Antibody variants against 6-carboxy-5,6,7,8-tetrahydropterin synthase

A phenylalanine on a helix, next to a loop rich in acidic residues and glycines, marked this site on 6-carboxy-5,6,7,8-tetrahydropterin synthase from Hyphomicrobiales. All structures and outcomes below were computed, with no binding measurements behind them.

Target sequence: MTLEFEVYREFCFEAAHALCDPEHPTGGIYRNLHGHSFRVRVTLRGPRVEGEDWVMDLGKLGRRLALLRETLDHSFLNELDGLGKPTLENLCVFIWRDLEADLPAIFEVGVFRDTCNEGCVLRKR

Starting antibody Fv: VH: QVQLVQSGAEVKKPGSSVKVSCKASGYTSPNHGTSWVRQAPGQGLEYLGYISEWNGDTNYNEKFKGRVTITADKSTSTAYMELSSLRSEDTAVYYCARPVHLSPKYRGQMVWGQGTMVTVSS VL: DVVMTQSPLSLPVTLGQPASISCRSSQSLLVLNLVNLLNWFQQRPGQSPRRLIYKASKRASGVPDRFSGSGSGTDFTLKISRVEAEDVGVYYCMQTLQQPKTFGQGTKLEIK

In silico complex, binder last:
Amino acid sequence: MTLEFEVYREFCFEAAHALCDPEHPTGGIYRNLHGHSFRVRVTLRGPRVEGEDWVMDLGKLGRRLALLRETLDHSFLNELDGLGKPTLENLCVFIWRDLEADLPAIFEVGVFRDTCNEGCVLRKR
Amino acid sequence: QVQLVQSGAEVKKPGSSVKVSCKASGYTSPNHGTSWVRQAPGQGLEYLGYISEWNGDTNYNEKFKGRVTITADKSTSTAYMELSSLRSEDTAVYYCARPVHLSPKYRGQMVWGQGTMVTVSS
Amino acid sequence: DVVMTQSPLSLPVTLGQPASISCRSSQSLLVLNLVNLLNWFQQRPGQSPRRLIYKASKRASGVPDRFSGSGSGTDFTLKISRVEAEDVGVYYCMQTLQQPKTFGQGTKLEIK
Repeated sequence: MTLEFEVYREFCFEAAHALCDPEHPTGGIYRNLHGHSFRVRVTLRGPRVEGEDWVMDLGKLGRRLALLRETLDHSFLNELDGLGKPTLENLCVFIWRDLEADLPAIFEVGVFRDTCNEGCVLRKR
Repeated sequence: QVQLVQSGAEVKKPGSSVKVSCKASGYTSPNHGTSWVRQAPGQGLEYLGYISEWNGDTNYNEKFKGRVTITADKSTSTAYMELSSLRSEDTAVYYCARPVHLSPKYRGQMVWGQGTMVTVSS
Repeated sequence: DVVMTQSPLSLPVTLGQPASISCRSSQSLLVLNLVNLLNWFQQRPGQSPRRLIYKASKRASGVPDRFSGSGSGTDFTLKISRVEAEDVGVYYCMQTLQQPKTFGQGTKLEIK
């Protein structure tokens, strides 16, 4: 029996965003400003690495995620380069793209607004 | 190697129009907007407007409303700025600018085109 | 429109000495107590502008650490801890909170 594990770390960040107001086509992006707390979960999947007995060093994963948190925390998401429209789905894709070169075992990214009881999960098939 | 390349310098008569192009290369993310800024000789920077790549919405500085039109062609990765009813006061270098994508190497950077000199004279 | 006011407009500095440029906004640029939408640009003679600082205090990648930004709300400062010859040029602040985006008048930094 070959054992595979899913291991994860989470972090939180605070950010603001604006949604387009369809009744204000020329200037609506800077109306309806919202601030949210976000929780991010990054999951890696695989067997234990020979000689280490882990999928990945979770301390190393945490240090990598701290760099990503510096990009996201206390930001205006509408001006975050490469994000596009600040949707949960686009945040998942943004985070995946940021991490995938450094974390080839990446399996799942979840972004949650716990205060709103909502979230989005991007998962490898 | 993210780069914006603008069309060449133009000499125009008052009352005519100019259309400046701005071709992007080296981008891997589709969700960048293009801003247009001008600078009259010896003067400061002045914002004209932008186009959002993610929904095509435009926003114009009202000083130029009715005279400026900003468009984009995603198939060629090119944005355009057209200024009509030209006056001598429109003599300036016109720049396009876009944010750089996600890479930590480029975080917070903006890419600017080389500038396009537009001279309006009779 | 949000008016951005820079001072000084001309800044002669001795090589190796600090420099400081002020930018004041006619409206607060602080969004929901989370982020200031204030940028600083440098334009060297004959070149296109480049971004130095975003979010009032974050250095863009590749910008030397002798550049720093500070301030919040309506009052912002760009500092150069030790001016080098390559720092000659015009510095602009820019707000991105309200349309249209607006620049300060520019501060021309010169050696001596």

The prefixes H: and L: mark the antibody's heavy and light chains, and unprefixed residues belong to the target. Numbering is sequential along each chain.

At the start, the light chain made most of the contacts. Hydrophobic side chains in CDR-L1 covered Ala15, Ala16, Leu33, His34 and His74 to Phe76, while L:Thr96 hydrogen-bonded to Glu79. In the heavy chain, H:Trp54 rested on Gly84, H:Pro99 on Asp81 and H:Leu102 on the helical phenylalanine, Phe94.

1. H:V100H/H:L102Y was about as good a predicted binder as the starting design and was not kept. Neither side chain at H:100 held a lasting target contact. H:Tyr102 preserved leucine's contact with Phe94 and also reached Asp81, hydrogen-bonding to its backbone, but this brought no clear benefit.

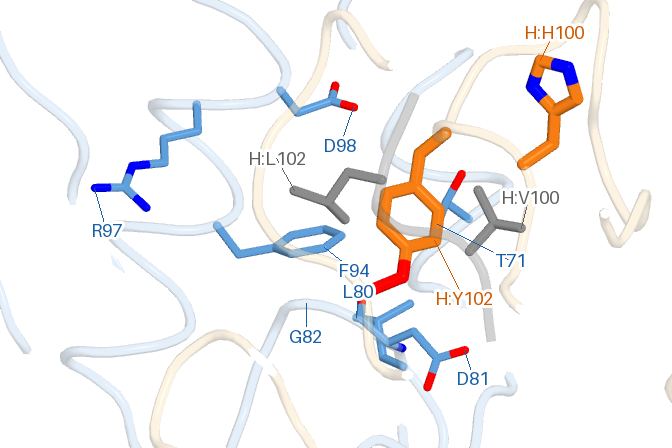
H:V100H/H:L102Y is shown with Asp81 and Phe94, with old side chains gray, new ones orange and target residues blue. Here and below, any dashes link polar atoms that lie close in one sampled model; the text follows the consensus of the predictions, so the two can differ.

2. H:H101Y/H:L102G gave a far better predicted binder, which became the best design so far. Histidine had made no stable contact, whereas H:Tyr101 lay against Thr71 and Phe94 and hydrogen-bonded to the Asp81 backbone. H:Gly102 gave up leucine's contact with Phe94, while H:His32 gained one. H:Trp54 and L:Lys55 also formed hydrogen bonds to the backbones of Gly82 and His74, respectively. Tyrosine's ring and hydroxyl plausibly suited this partly hydrophobic, partly polar spot, and glycine may have let the loop settle, but neither swap was tested alone.

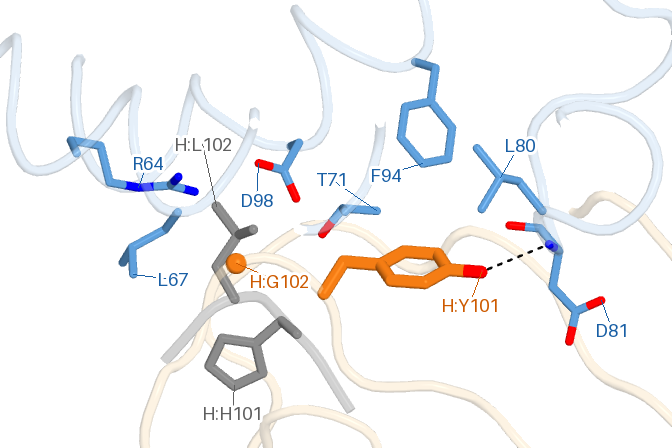
H:H101Y/H:L102G is shown with Thr71, Asp81 and Phe94, the old binder overlaid on the new pose.

3. H:T58S/L:L97W made neither a better nor a poorer predicted binder and was set aside. Position H:58 stayed off the target. In CDR-L3, the larger L:Trp97 retained leucine's contact with Phe76 and extended to Leu33, without evident reward.

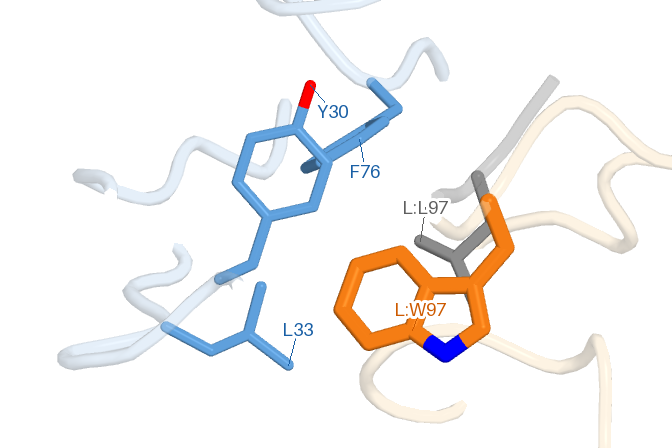
L:L97W appears beside Tyr30, Leu33 and Phe76.

4. With H:P30G/L:K101R, the mutant was a better predicted binder, and both swaps were carried forward. In CDR-H1, proline had simply leaned on Arg97, whereas H:Gly30 hydrogen-bonded to it through its own backbone. L:Arg101 kept lysine's salt bridge to Asp81 and added a hydrogen bond to the Glu79 backbone. Glycine frees a backbone NH that proline lacks, and arginine can donate hydrogen bonds across a wider span than lysine, so either swap could have helped.

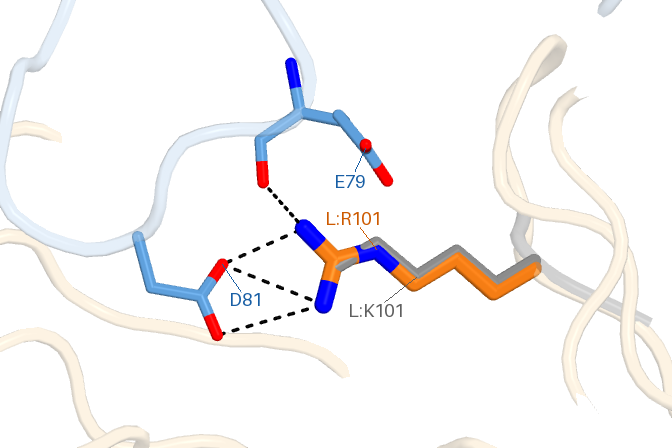
L:K101R is drawn with Glu79 and Asp81.

5. H:S52L/H:Y101V produced a far poorer predicted binder and was discarded. H:Leu52 touched Gly82 and Gly84 but lacked serine's hydrogen bond to the Gly82 backbone. H:Val101 still met Phe94 but lost Thr71 and Asp81, including the backbone hydrogen bond. Valine was probably too short to span the site, although leucine's bulk may have contributed.

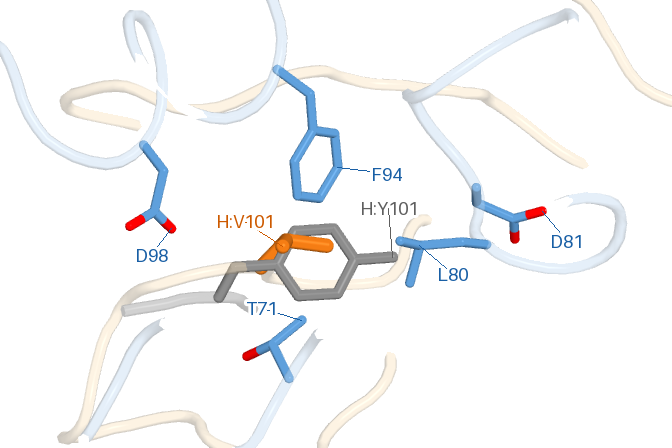
H:Y101V is shown among Thr71, Asp81 and Phe94.

6. H:P104R/L:L34D left predicted binding about level and was not adopted. H:Arg104 lay against Leu67, as proline had. L:Asp34 lost leucine's contacts with Ala15 and Ala16 and only grazed His74. Its neighbors L:Val31 and L:Leu32 picked up the alanines, which may have cushioned the loss.

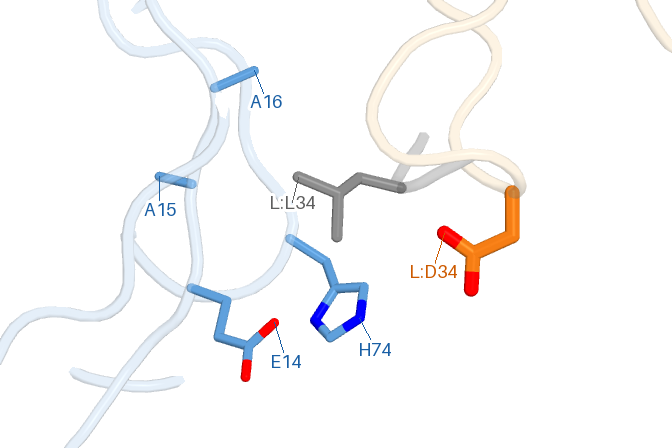
L:L34D appears with Ala15, Ala16 and His74.

7. The L:T96Q mutant was a comparable predicted binder, so the best design so far stood. Threonine had rested against Glu79 and hydrogen-bonded to it, whereas glutamine bonded to its backbone. L:Gln99 took over threonine's former contacts, suggesting an even trade.

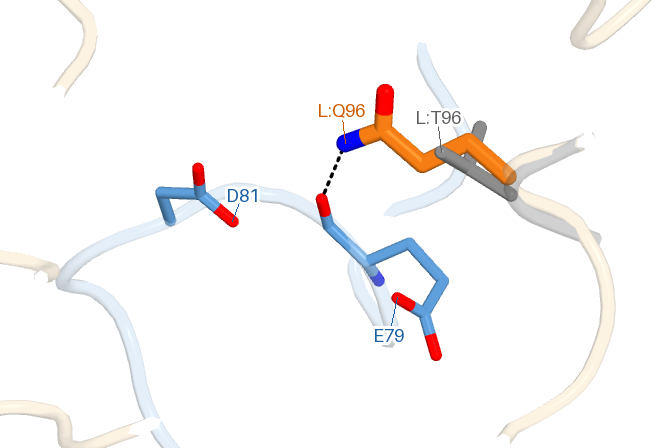
L:T96Q is shown beside Glu79 and Asp81.

8. H:H32Y made no appreciable difference to predicted binding and was dropped. Histidine and tyrosine both merely brushed Gly82, so the larger ring found no new partner. H:Gly30 lost some of its hydrogen bonding to Arg97 at little apparent cost.

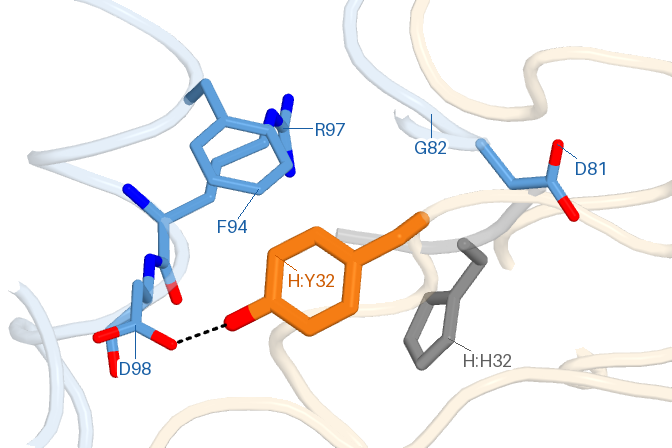
H:H32Y is drawn with Gly82, Phe94 and Arg97.

9. H:Y101W/H:R107Y yielded a similar predicted binder and was not retained. H:Trp101 kept the contacts with Thr71 and Phe94 and the bond to the Asp81 backbone, suggesting that another large aromatic donor could serve here. H:Tyr107 exchanged arginine's salt bridge to Glu70 for hydrogen bonds to Arg64 and Asp98 and packing along Leu67, Leu68 and Thr71. Those gains may only have offset the lost charge pair.

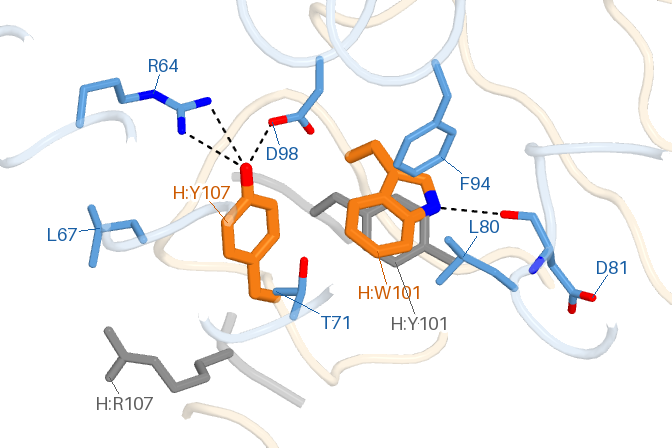
H:Y101W/H:R107Y appears among Arg64, Leu67, Thr71, Phe94 and Asp98.

10. After H:D57E/L:Q98I, predicted binding was much the same, and neither swap was kept. The longer H:Glu57 preserved aspartate's contacts with Gly84 and the Lys85 backbone and added a salt bridge to Lys85. L:Ile98 had less contact with Tyr30 than glutamine had. The effects may have cancelled, or both may have been small.

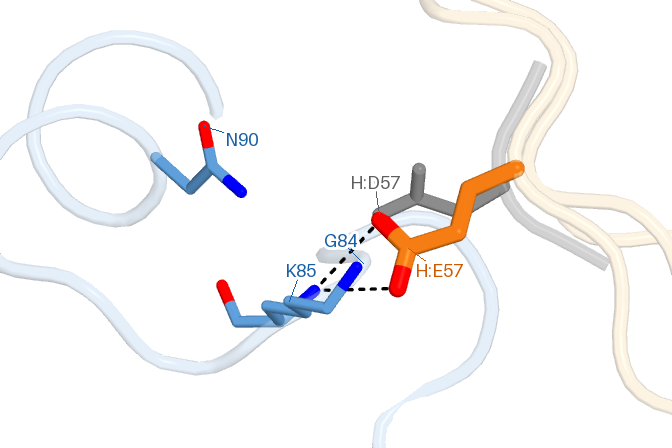
H:D57E is shown with Gly84, Lys85 and Asn90.

11. L:Q99M was an essentially equivalent predicted binder and went no further. Glutamine had only skimmed Gly27 and Tyr30, and methionine made no persistent contact, so there was probably little to lose here.

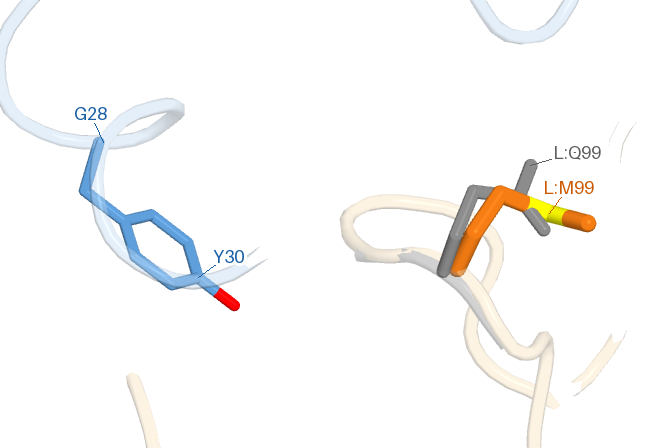
L:Q99M is drawn near Gly28 and Tyr30.

12. As a predicted binder, L:L32G/L:L37V roughly matched the best design so far and did not replace it. Glycine surrendered leucine's packing against Leu33 and His34, while L:Val37 still reached Phe76 and Glu79. L:Val31 and L:Val35 both gained contact with Phe76, so CDR-L1 again seemed able to redistribute its contacts.

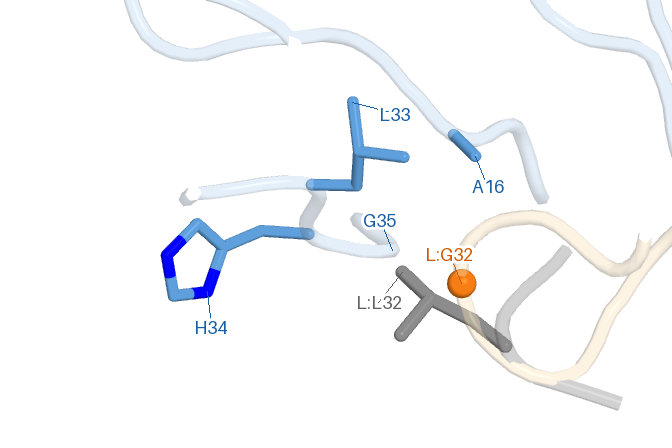
L:L32G appears beside Ala16, Leu33 and His34.

13. H:S52T was a better predicted binder and became the best design so far. Threonine lost serine's hydrogen bond to Gly82 but lay against both Gly82 and Gly84. H:Trp54 gained a hydrogen bond to the Leu83 backbone and H:Tyr101 reached Leu80, although other contacts lapsed, including that of H:Trp54 with Val93. Leucine had touched the same glycines in mutant 5, where the accompanying swap obscured its effect. Threonine's compact shape may have fitted this loop while letting its neighbors settle.

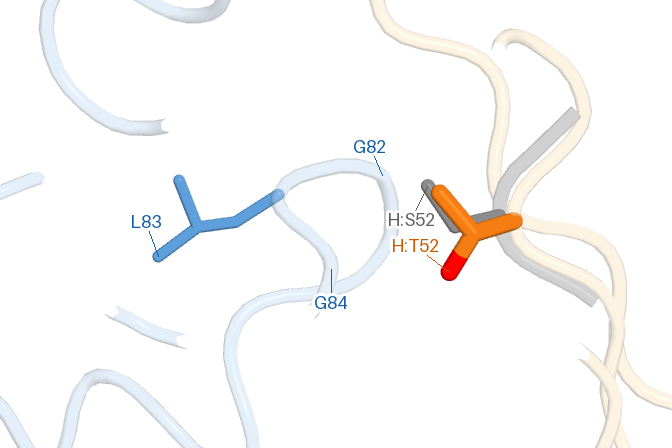
H:S52T is shown against Gly82, Leu83 and Gly84.

14. H:Y50K left the antibody about as good a predicted binder and was not carried forward. Tyrosine had made no regular contact, whereas lysine formed a salt bridge with Asp81. That aspartate already paired with L:Arg101, so another positive charge may have added little.

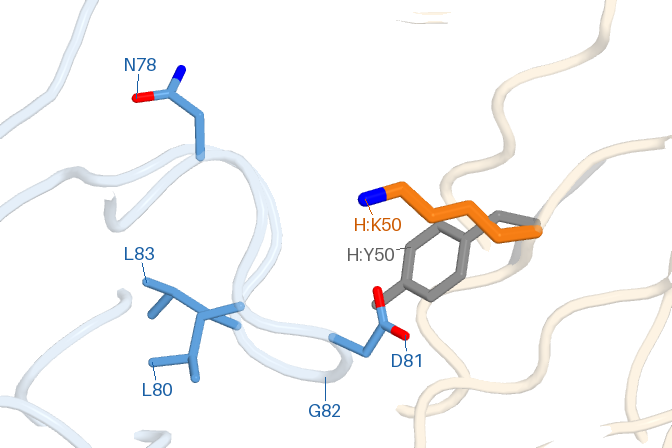
H:Y50K is drawn with Leu80, Asp81 and Gly82.

15. With L:L34M, predicted binding hardly moved, and leucine stayed. Methionine covered Ala15, Ala16 and His74 as leucine had and also reached Glu14, while H:Trp54 lost its bond to Leu83. Either hydrophobic side chain appeared adequate for this patch.

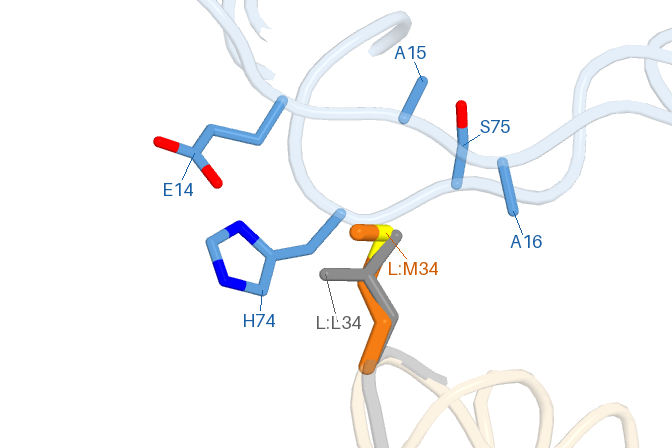
L:L34M appears among Glu14, Ala15, Ala16 and His74.

16. H:G102K/L:S28F resulted in a poorer predicted binder and was rejected. Where glycine had made only glancing contacts, H:Lys102 placed a positive charge near Arg64. Hydrogen bonds from H:Ser29 to Asp98, H:Gly30 to Arg97 and H:Trp54 to Leu83 also disappeared. L:Phe28, like serine, scarcely met Tyr30, so repulsion or crowding at H:102 was the likelier cause, though the swaps were not separated.

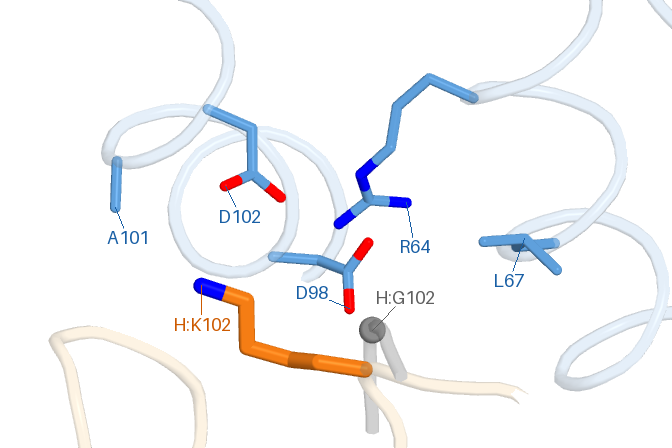
H:G102K is shown with Arg64, Leu67 and Asp98.

17. H:N31S was no better or poorer a predicted binder and was left out. Serine reproduced asparagine's packing and backbone hydrogen bond at Phe94 and added a bond to Asp98. Losses elsewhere, including the bond from H:Trp54 to Leu83, may have balanced that gain.

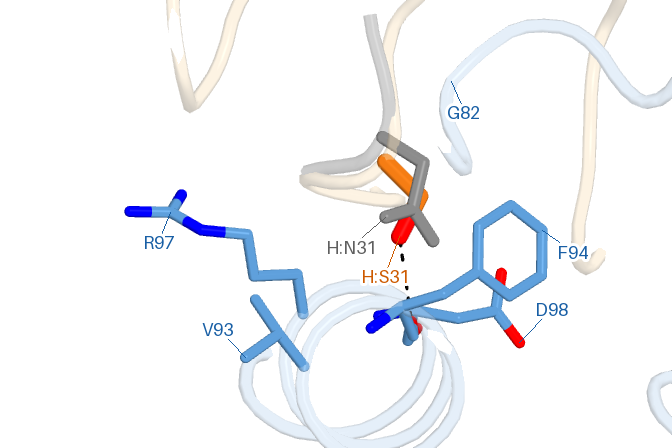
H:N31S is drawn beside Phe94, Arg97 and Asp98.

The best design overall was mutant 13, which carried H:P30G/H:S52T/H:H101Y/H:L102G/L:K101R. It was a far better predicted binder than the start, and its interface was modelled with confidence.

Final sequence: VH: QVQLVQSGAEVKKPGSSVKVSCKASGYTSGNHGTSWVRQAPGQGLEYLGYITEWNGDTNYNEKFKGRVTITADKSTSTAYMELSSLRSEDTAVYYCARPVYGSPKYRGQMVWGQGTMVTVSS VL: DVVMTQSPLSLPVTLGQPASISCRSSQSLLVLNLVNLLNWFQQRPGQSPRRLIYKASKRASGVPDRFSGSGSGTDFTLKISRVEAEDVGVYYCMQTLQQPRTFGQGTKLEIK

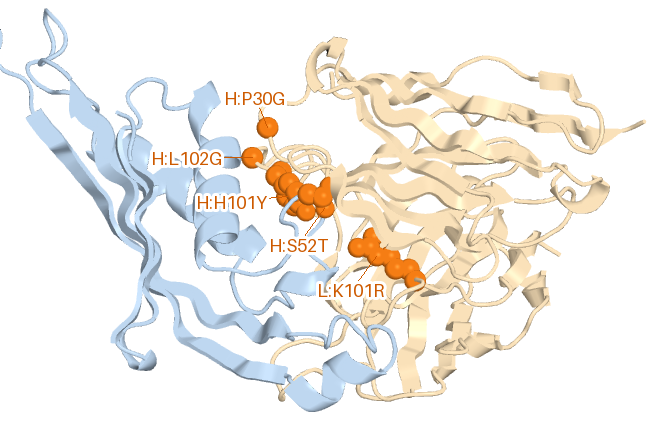
The whole final complex is shown with the target pale blue, the binder pale orange and side chains that differ from the start as orange spheres.

For this target, the predictions favored a large aromatic hydrogen-bond donor at H:101, tyrosine or tryptophan, spanning Thr71, Phe94 and the Asp81 backbone. Along the Glu79 to Gly84 loop, they favored threonine at H:52 against the glycines, supported by H:Trp54, and arginine at L:101 engaging Glu79 and Asp81. Glycine was preferred at H:102 and at H:30, where its backbone met Arg97. Of these swaps, only H:S52T was tested alone.

CDR-L1 supplied hydrophobic cover around Leu33, His74 and Phe76 but tolerated varied side chains, and extra salt bridges from H:50 or H:57 brought no clear predicted gain. On the evidence of paired swaps, the things to avoid were a short aliphatic residue at H:101, a positive charge at H:102 near Arg64, and possibly a bulky residue at H:52.